Changing a nanobody against a GYD domain protein

The target is a GYD domain-containing protein from Pseudomonadota, and the sequence used may be one domain of it. The site is a mostly helical surface where charged side chains lie beside hydrophobic ones.

Target sequence: MTTFFMFGSYSKESLEGIDALRTEKAKKLIQDAGGETVGIYTLLGSTDLVLIVKLPDIEAAAKISLGLSRLTGARFQTAPALDIDTFDALAAE

Starting nanobody: QVQLVESGGGLVQVGGSLRLSCVVSGSIASNYILGWYRQAPGKRREMVADIGSSGSTDYAGSVKGRFTISRDNAKKTSYLQMNNVKPEDTGVYYCRLYDYYGYWGQGTQVTVSS

Co-folded model of the target and the binder:
Amino acid sequence: MTTFFMFGSYSKESLEGIDALRTEKAKKLIQDAGGETVGIYTLLGSTDLVLIVKLPDIEAAAKISLGLSRLTGARFQTAPALDIDTFDALAAE
Amino acid sequence: QVQLVESGGGLVQVGGSLRLSCVVSGSIASNYILGWYRQAPGKRREMVADIGSSGSTDYAGSVKGRFTISRDNAKKTSYLQMNNVKPEDTGVYYCRLYDYYGYWGQGTQVTVSS
Repeated sequence: MTTFFMFGSYSKESLEGIDALRTEKAKKLIQDAGGETVGIYTLLGSTDLVLIVKLPDIEAAAKISLGLSRLTGARFQTAPALDIDTFDALAAE
Repeated sequence: QVQLVESGGGLVQVGGSLRLSCVVSGSIASNYILGWYRQAPGKRREMVADIGSSGSTDYAGSVKGRFTISRDNAKKTSYLQMNNVKPEDTGVYYCRLYDYYGYWGQGTQVTVSS
């Protein structure tokens, strides 16, 4: 399982369609892909939300990005993430 | 283009059973959620059940234990098995694909008579 940060931005049209059920459905999509939702946060800036998820691979991350885009109307930028301890161990080599 | 077509509605006696089907056609993702909603006369459309691609299900409290949602991914079909139906189950049943554009079927009438 790899951690991914998924940064979403809504268009004007997407904002008009925001629904609380969207969050429940997003978690269901992630679970159905074999993933785990670590957290979902609304951001008060140019990026509107972030989903922190654990997914088995980059193919699953791509599928979830497509599924979430279709579900929410948001555009997603997705980054794989390393635990800080893992990064520190690599840097000490 | 995505289309959803419901079938299987009709008249059913209180305590009886009925099975609804929804066929999805068109280009869709491999990971999607299908749902069933219903609308009684003079009421808002309400969620009944939904099912994810892996078979994970959710139900409205009013139908839990009586209705079962299932799906056949190869046929792109969702089924709603309605058992032990009650008068309050009367309404138009709609299939839904959870999508930003919000695709709905045309609806199929279910009428529960005593």

Numbering runs sequentially along each chain, without an antibody scheme. All structures and binding outcomes here come from computational prediction, and none is measured.

At the start, Ile33 in the binder's CDR1 loop rests against target Lys25, Lys28 and Leu29. In CDR2, Asp50 forms salt bridges with both lysines and Asp58 with Lys28, while serines hydrogen-bond to target Asp32. In CDR3, Tyr100 lies against target Ser14, Thr72 and Gly73. Every change is in the binder, and each mutant is compared with its parent, the best design so far.

The first mutant combines I28D, Y98D and Y100F, and predicted binding is weaker. In the parent, Tyr98 leans on target Lys25 and the Tyr100 side chain hydrogen-bonds to the backbone of target Glu13. Losing one ring and the other's hydroxyl could matter, but the mutant has no reliable pose in which to check.

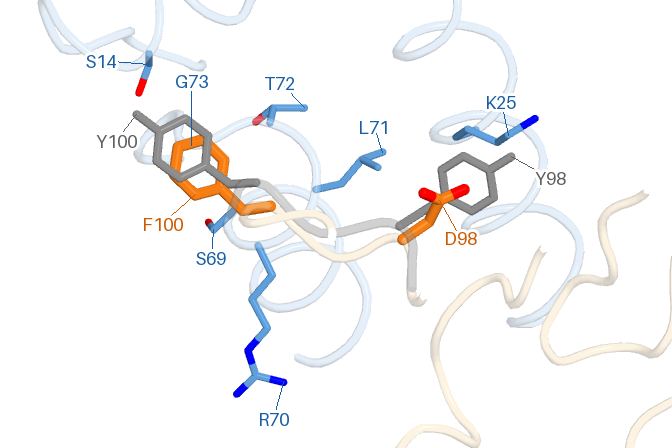
Y100F and Y98D are laid onto the parent's pose, with old side chains gray, new ones orange and target residues, including Ser14, Lys25 and Thr72, blue. In every panel, a dashed line is a polar contact in that particular model; the description keeps to bonds found in a majority of the models.

Together, I28D, N31L and S56L are expected to hurt. Leucines cannot make the side-chain hydrogen bonds that link Asn31 to the backbone of target Leu29, and Ser56 to target Lys28 and Asp32. The mutant's placement is uncertain, however, so the cause stays open.

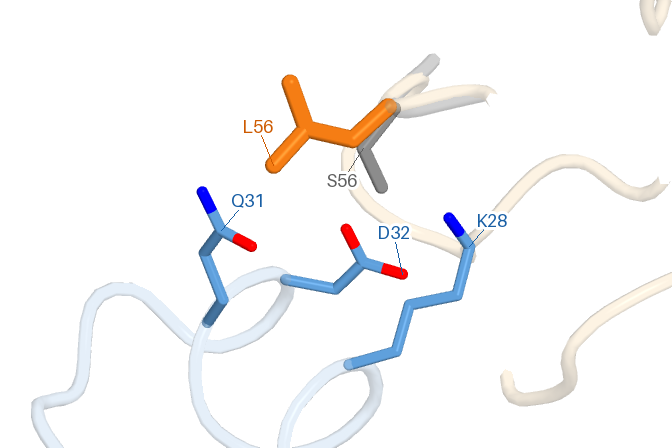
S56L is overlaid on the parent's pose near target Lys28, Gln31 and Asp32.

With S53P and G55H in CDR2, predicted affinity is much higher, and this mutant becomes the parent. The backbone of Ser53 bonds to target Asp32, whereas Pro53 settles against target Leu29. Asp32 now bonds to the backbones of binder Ser54 and His55, where glycine had no lasting contact. Proline may stiffen the loop while adding hydrophobic contact, though neither change is tested alone.

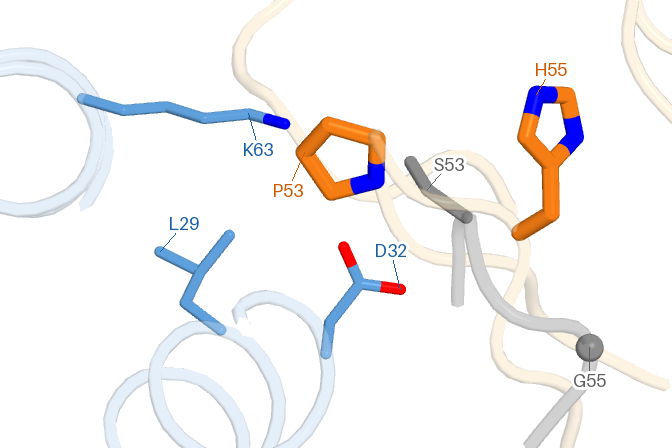
S53P and G55H appear with target Leu29, Asp32 and Lys63.

Computed binding goes down with N31L and G52V. Binder position 31 moves from target Leu66 to Lys63 and Ile64, and Val52 presses on target Asp32, which glycine only grazes. Binder Ile33 and Asp50 both lose packing against target Lys28, suggesting that the added bulk disturbs the fit nearby.

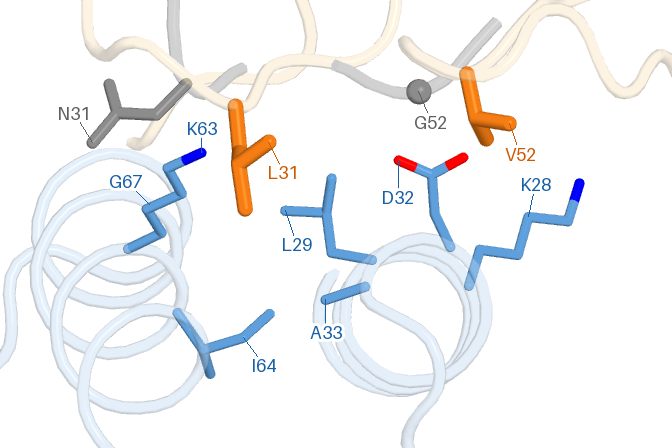
N31L and G52V are shown among target Lys28, Asp32, Lys63 and Ile64.

N31L, Y32H and Y100W make predicted binding stronger, and all three are carried forward. Leu31 again reaches target Lys63 and Ile64, while His32 gives up the tyrosine's contact with target Arg70. Trp100 keeps the backbone hydrogen bonds to target Arg70 and Leu71 and extends its packing from target Thr72 and Gly73 to Glu13, Ser14 and Arg70. The larger ring plausibly covers this patch better, although the credit cannot be divided.

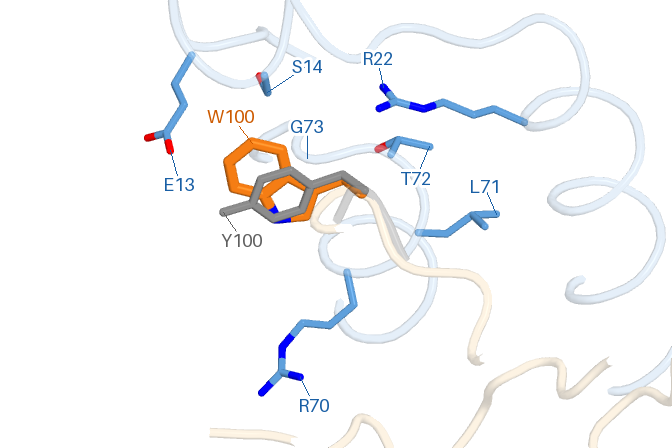
Y100W sits among target Glu13, Ser14, Arg70, Thr72 and Gly73.

For L31Q, D50E and T57K, predicted affinity is much lower. Polar Gln31 loses the leucine's packing against target Lys63 and Ile64. Glu50 keeps the salt bridge to target Lys25 but loses the one to Lys28, so side-chain length may matter as well as charge. Lys57 finds no steady partner.

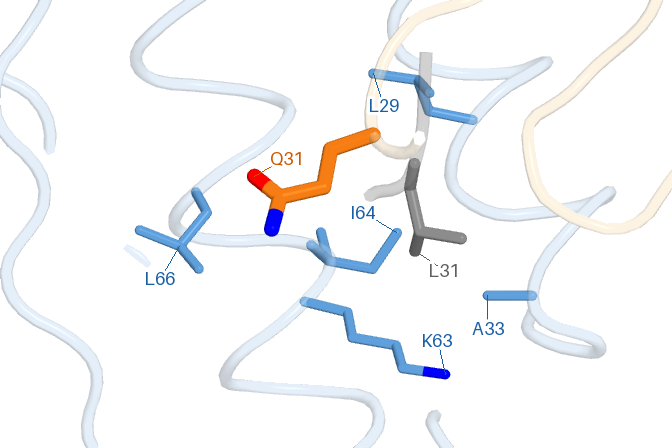
L31Q is drawn with target Leu29, Lys63, Ile64 and Leu66.

The mutant carrying H32M, P53Q and S54K is expected to hurt binding considerably. Met32 gains contact with target Arg70 and Leu71, but Gln53 lacks the proline's contact with target Leu29, and Lys54 touches target Asp32 without the serine's hydrogen bonds. Placing a positive charge beside an aspartate does not guarantee a salt bridge.

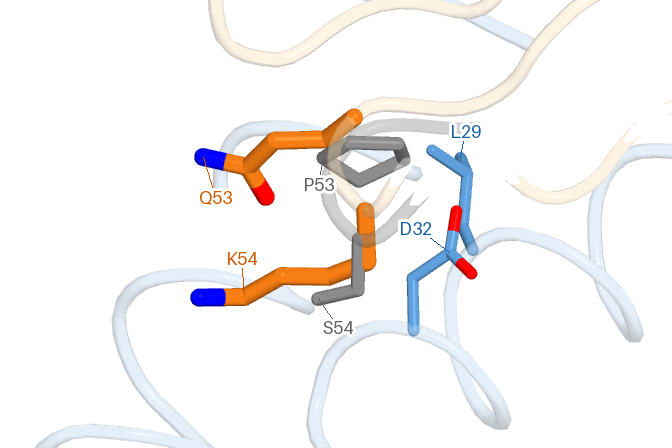
P53Q and S54K appear beside target Leu29 and Asp32.

With P53K, S54N and D99T, computed binding goes down sharply. No dependable pose emerges. The parent's Asp99 only brushes target Arg70 and Leu71, so suspicion falls more on replacing Pro53 and Ser54, which fit against target Leu29 and Asp32.

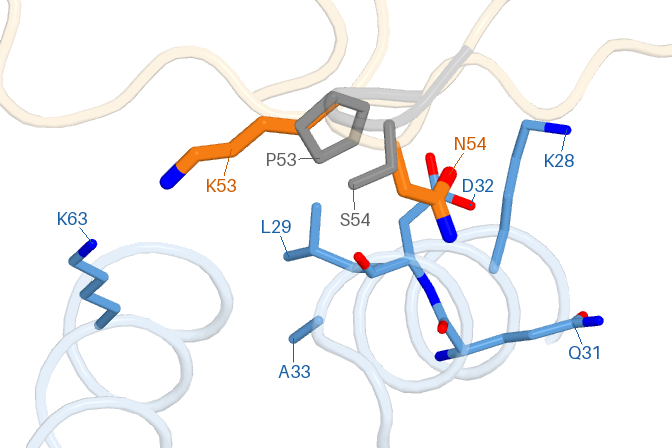
P53K and S54N are laid onto the parent's pose near target Leu29 and Asp32.

Predicted binding is far weaker with I28F, I33R and Y101R. Binder Ile28 and Tyr101 are peripheral, but Ile33 lies against target Lys25, Lys28 and Leu29. Lysine's hydrocarbon stem suits a hydrophobic neighbor, whereas arginine would bring like charges together. That is an inference, since the mutant cannot be placed with confidence.

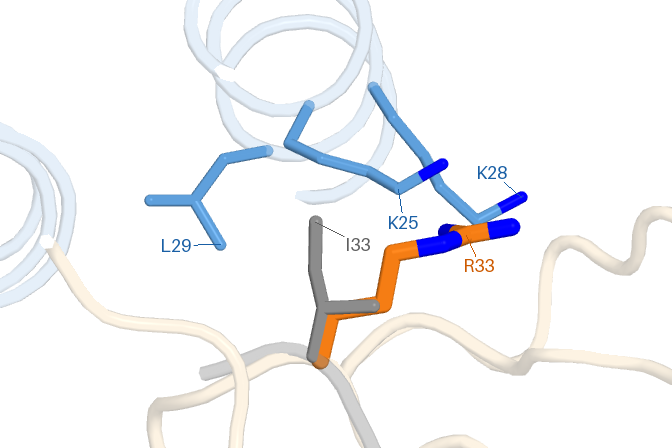
I33R is overlaid on the parent's pose beside target Lys25, Lys28 and Leu29.

S56L and Y101G leave predicted affinity about the same, so the parent stays. Leu56 trades the serine's side-chain hydrogen bonds for packing against target Gln31 and Asp32, while its backbone bonds to target Lys28 and Asp32. Gly101 removes only a faint contact with target Glu13. Gains and losses may roughly cancel.

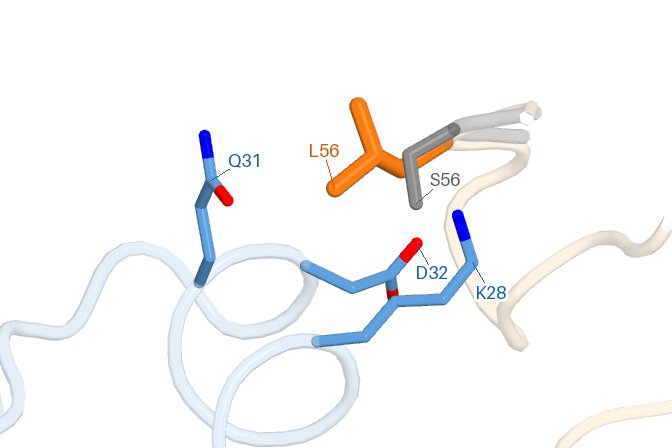
S56L is shown with target Lys28, Gln31 and Asp32.

After I28D and T57S, computed binding is essentially unchanged, and the parent is again retained. Like the residues they replace, Asp28 just grazes target Arg70 and Ser57 target Lys28. Nearby, target Arg70 exchanges binder Ser27 and Ala29 for His32, while binder Leu31 gains packing with target Leu66, and binder Asp50 with target Lys28.

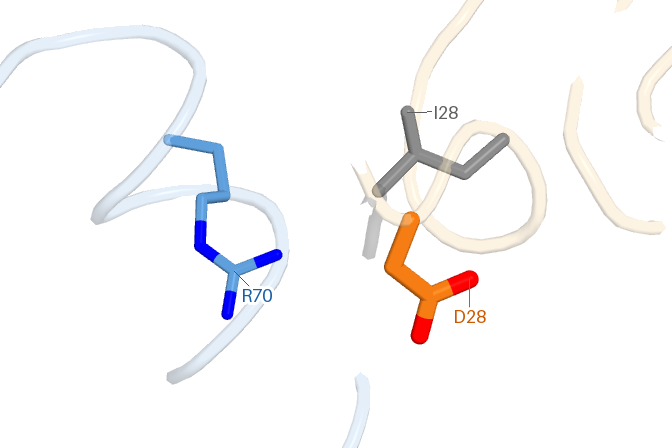
I28D is drawn next to target Arg70.

I33Y with G52Q is expected to hurt greatly. Both enlarge a residue facing the target helix that carries Lys28, Leu29 and Asp32, where the parent's Ile33 already packs and Gly52 makes light contact. Crowding is a reasonable guess, though there is no trustworthy pose to confirm it.

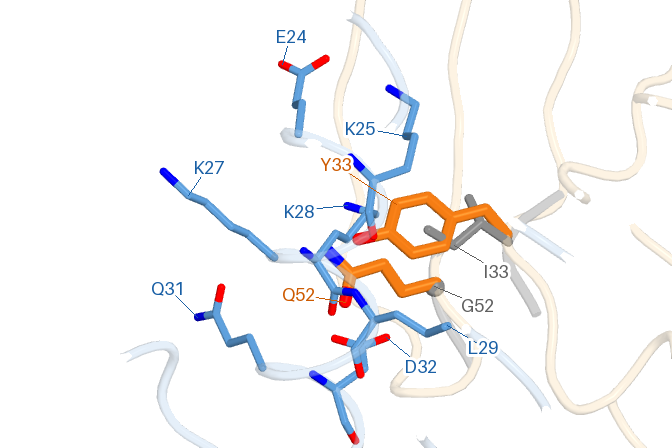
I33Y and G52Q are laid onto the parent's pose along target Lys25, Lys28, Leu29 and Asp32.

Predicted affinity is much lower for I28D, I33D and S54H, and the mutant's position is unresolved. Aspartate might seem a good partner for target Lys25 and Lys28, but it removes the hydrophobic surface that Ile33 offers them and Leu29. His54 could also disrupt the serine's bonds to target Asp32.

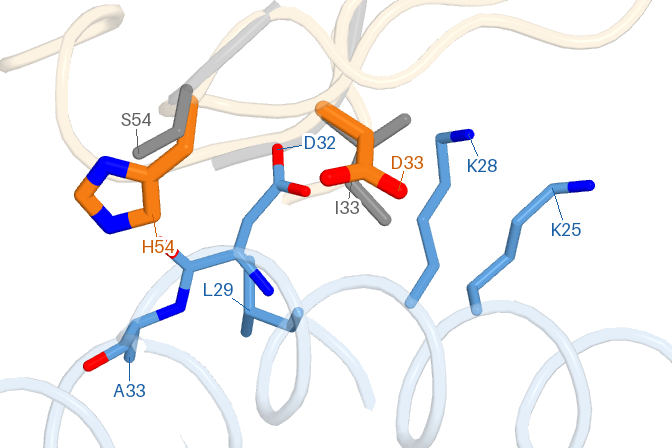
I33D and S54H are overlaid on the parent's pose near target Lys25, Lys28, Leu29 and Asp32.

L31N, P53S and W100Y restore three starting residues, and predicted binding is weaker. Asn31 bonds to the backbone of target Leu29 instead of packing against Lys63 and Ile64. Ser53 bonds to target Asp32 but leaves Leu29, and Tyr100 bonds to the backbones of target Glu13 and Ser14 while losing packing with Glu13 and Arg70. Across these positions as a group, packing seems worth more than the hydrogen bonds replacing it.

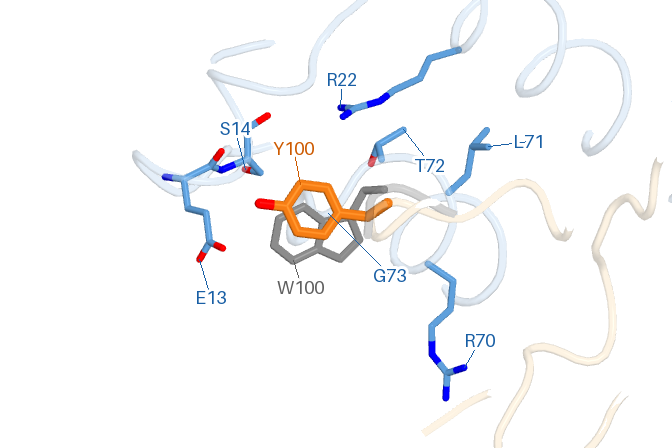
W100Y appears among target Glu13, Ser14, Arg70 and Thr72.

Computed binding goes up with I28D, T57S and Y101G, making this mutant the parent. Asp28 and Ser57 remain at the fringe, near target Arg70 and Lys28 respectively, and Gly101 loses the tyrosine's slight touch on target Glu13. The surrounding shifts match those seen with I28D and T57S alone. Adding Y101G therefore appears to tip the balance in this setting, but the contacts do not explain why.

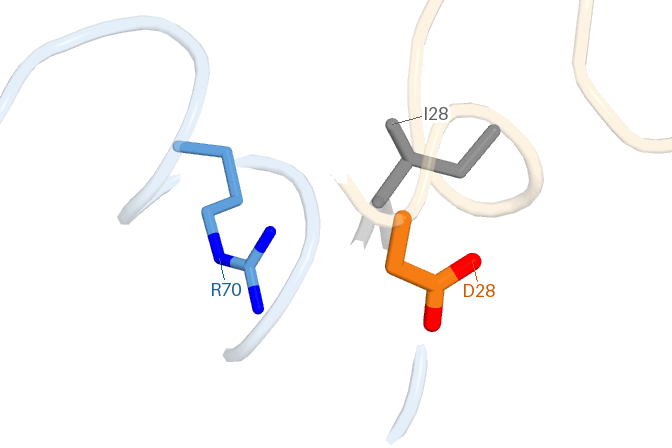
I28D is shown beside target Arg70.

With S56H, Y98L and D99E, predicted binding is much weaker. His56 gains contact with target Gln31 but loses the serine's side-chain bond to target Asp32. Leu98 still meets target Lys25 but, unlike tyrosine, misses Leu21. Glu99 comes against target Arg70 as binder Trp100 loses its packing there. The new contacts apparently fail to repay the lost ones.

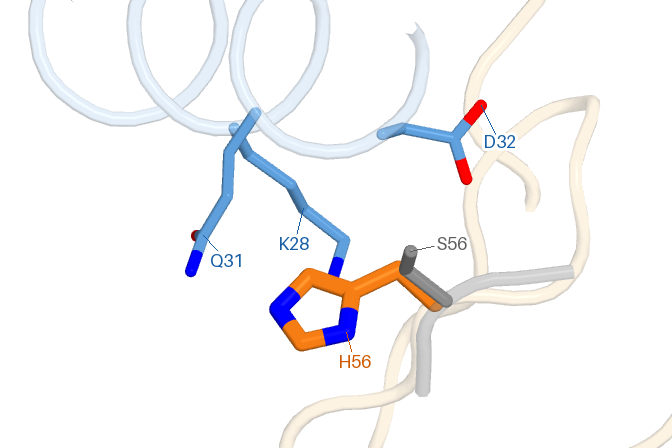
S56H is drawn with target Lys28, Gln31 and Asp32.

I33D, D50S and S56K send computed binding steeply down, with no credible pose. The changes remove the hydrophobic side chain of Ile33, the charge that pairs Asp50 with target Lys25 and Lys28, and the hydroxyl that links Ser56 to target Asp32. Any of these could contribute.

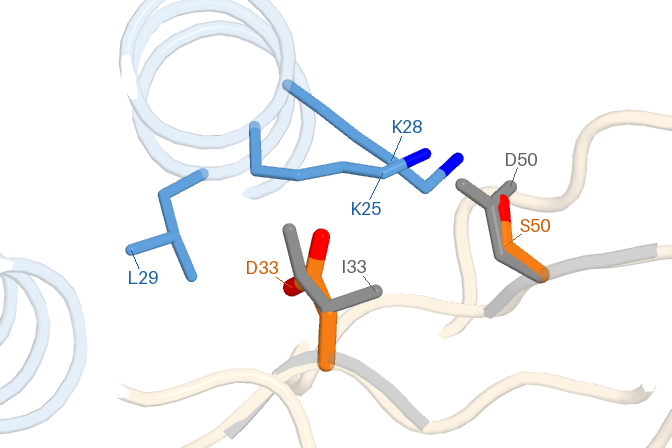
I33D and D50S are laid onto the parent's pose beside target Lys25, Lys28 and Leu29.

The best design overall carries I28D, N31L, Y32H, S53P, G55H, T57S, Y100W and Y101G. Its predicted binding is far stronger than that of the starting nanobody, and its interface is modelled with confidence.

Final nanobody: QVQLVESGGGLVQVGGSLRLSCVVSGSDASLHILGWYRQAPGKRREMVADIGPSHSSDYAGSVKGRFTISRDNAKKTSYLQMNNVKPEDTGVYYCRLYDWGGYWGQGTQVTVSS

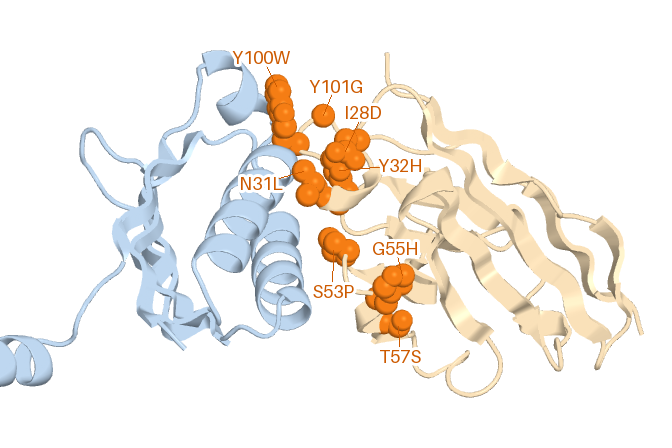
The final complex shows the target in pale blue and the binder in pale orange, with side chains that differ from the start as orange spheres.

Against this target, the predictions favor a binder that combines packing with well-placed polar groups. Target Lys25, Lys28 and Leu29 suit hydrophobic Ile33, with binder Asp50 and Asp58 supplying salt bridges and aromatic Tyr98 reaching target Leu21 and Lys25. In CDR2, they favor Pro53 against target Leu29, followed by Ser54, His55 and Ser56 presenting their backbones to target Asp32. Binder Leu31 and His32 cover target Leu66 and Arg70, and a broad Trp100 spans the patch from target Glu13 and Ser14 to Thr72 and Gly73.

Because the changes come in groups, the warnings are inferences. The predictions disfavor mutants with a charged or bulky residue at binder position 33, anything larger than glycine at 52, or replacements for Asp50, Pro53, Ser54 or Tyr98. They favor keeping the close packing on this surface even where its charges seem to invite another salt bridge.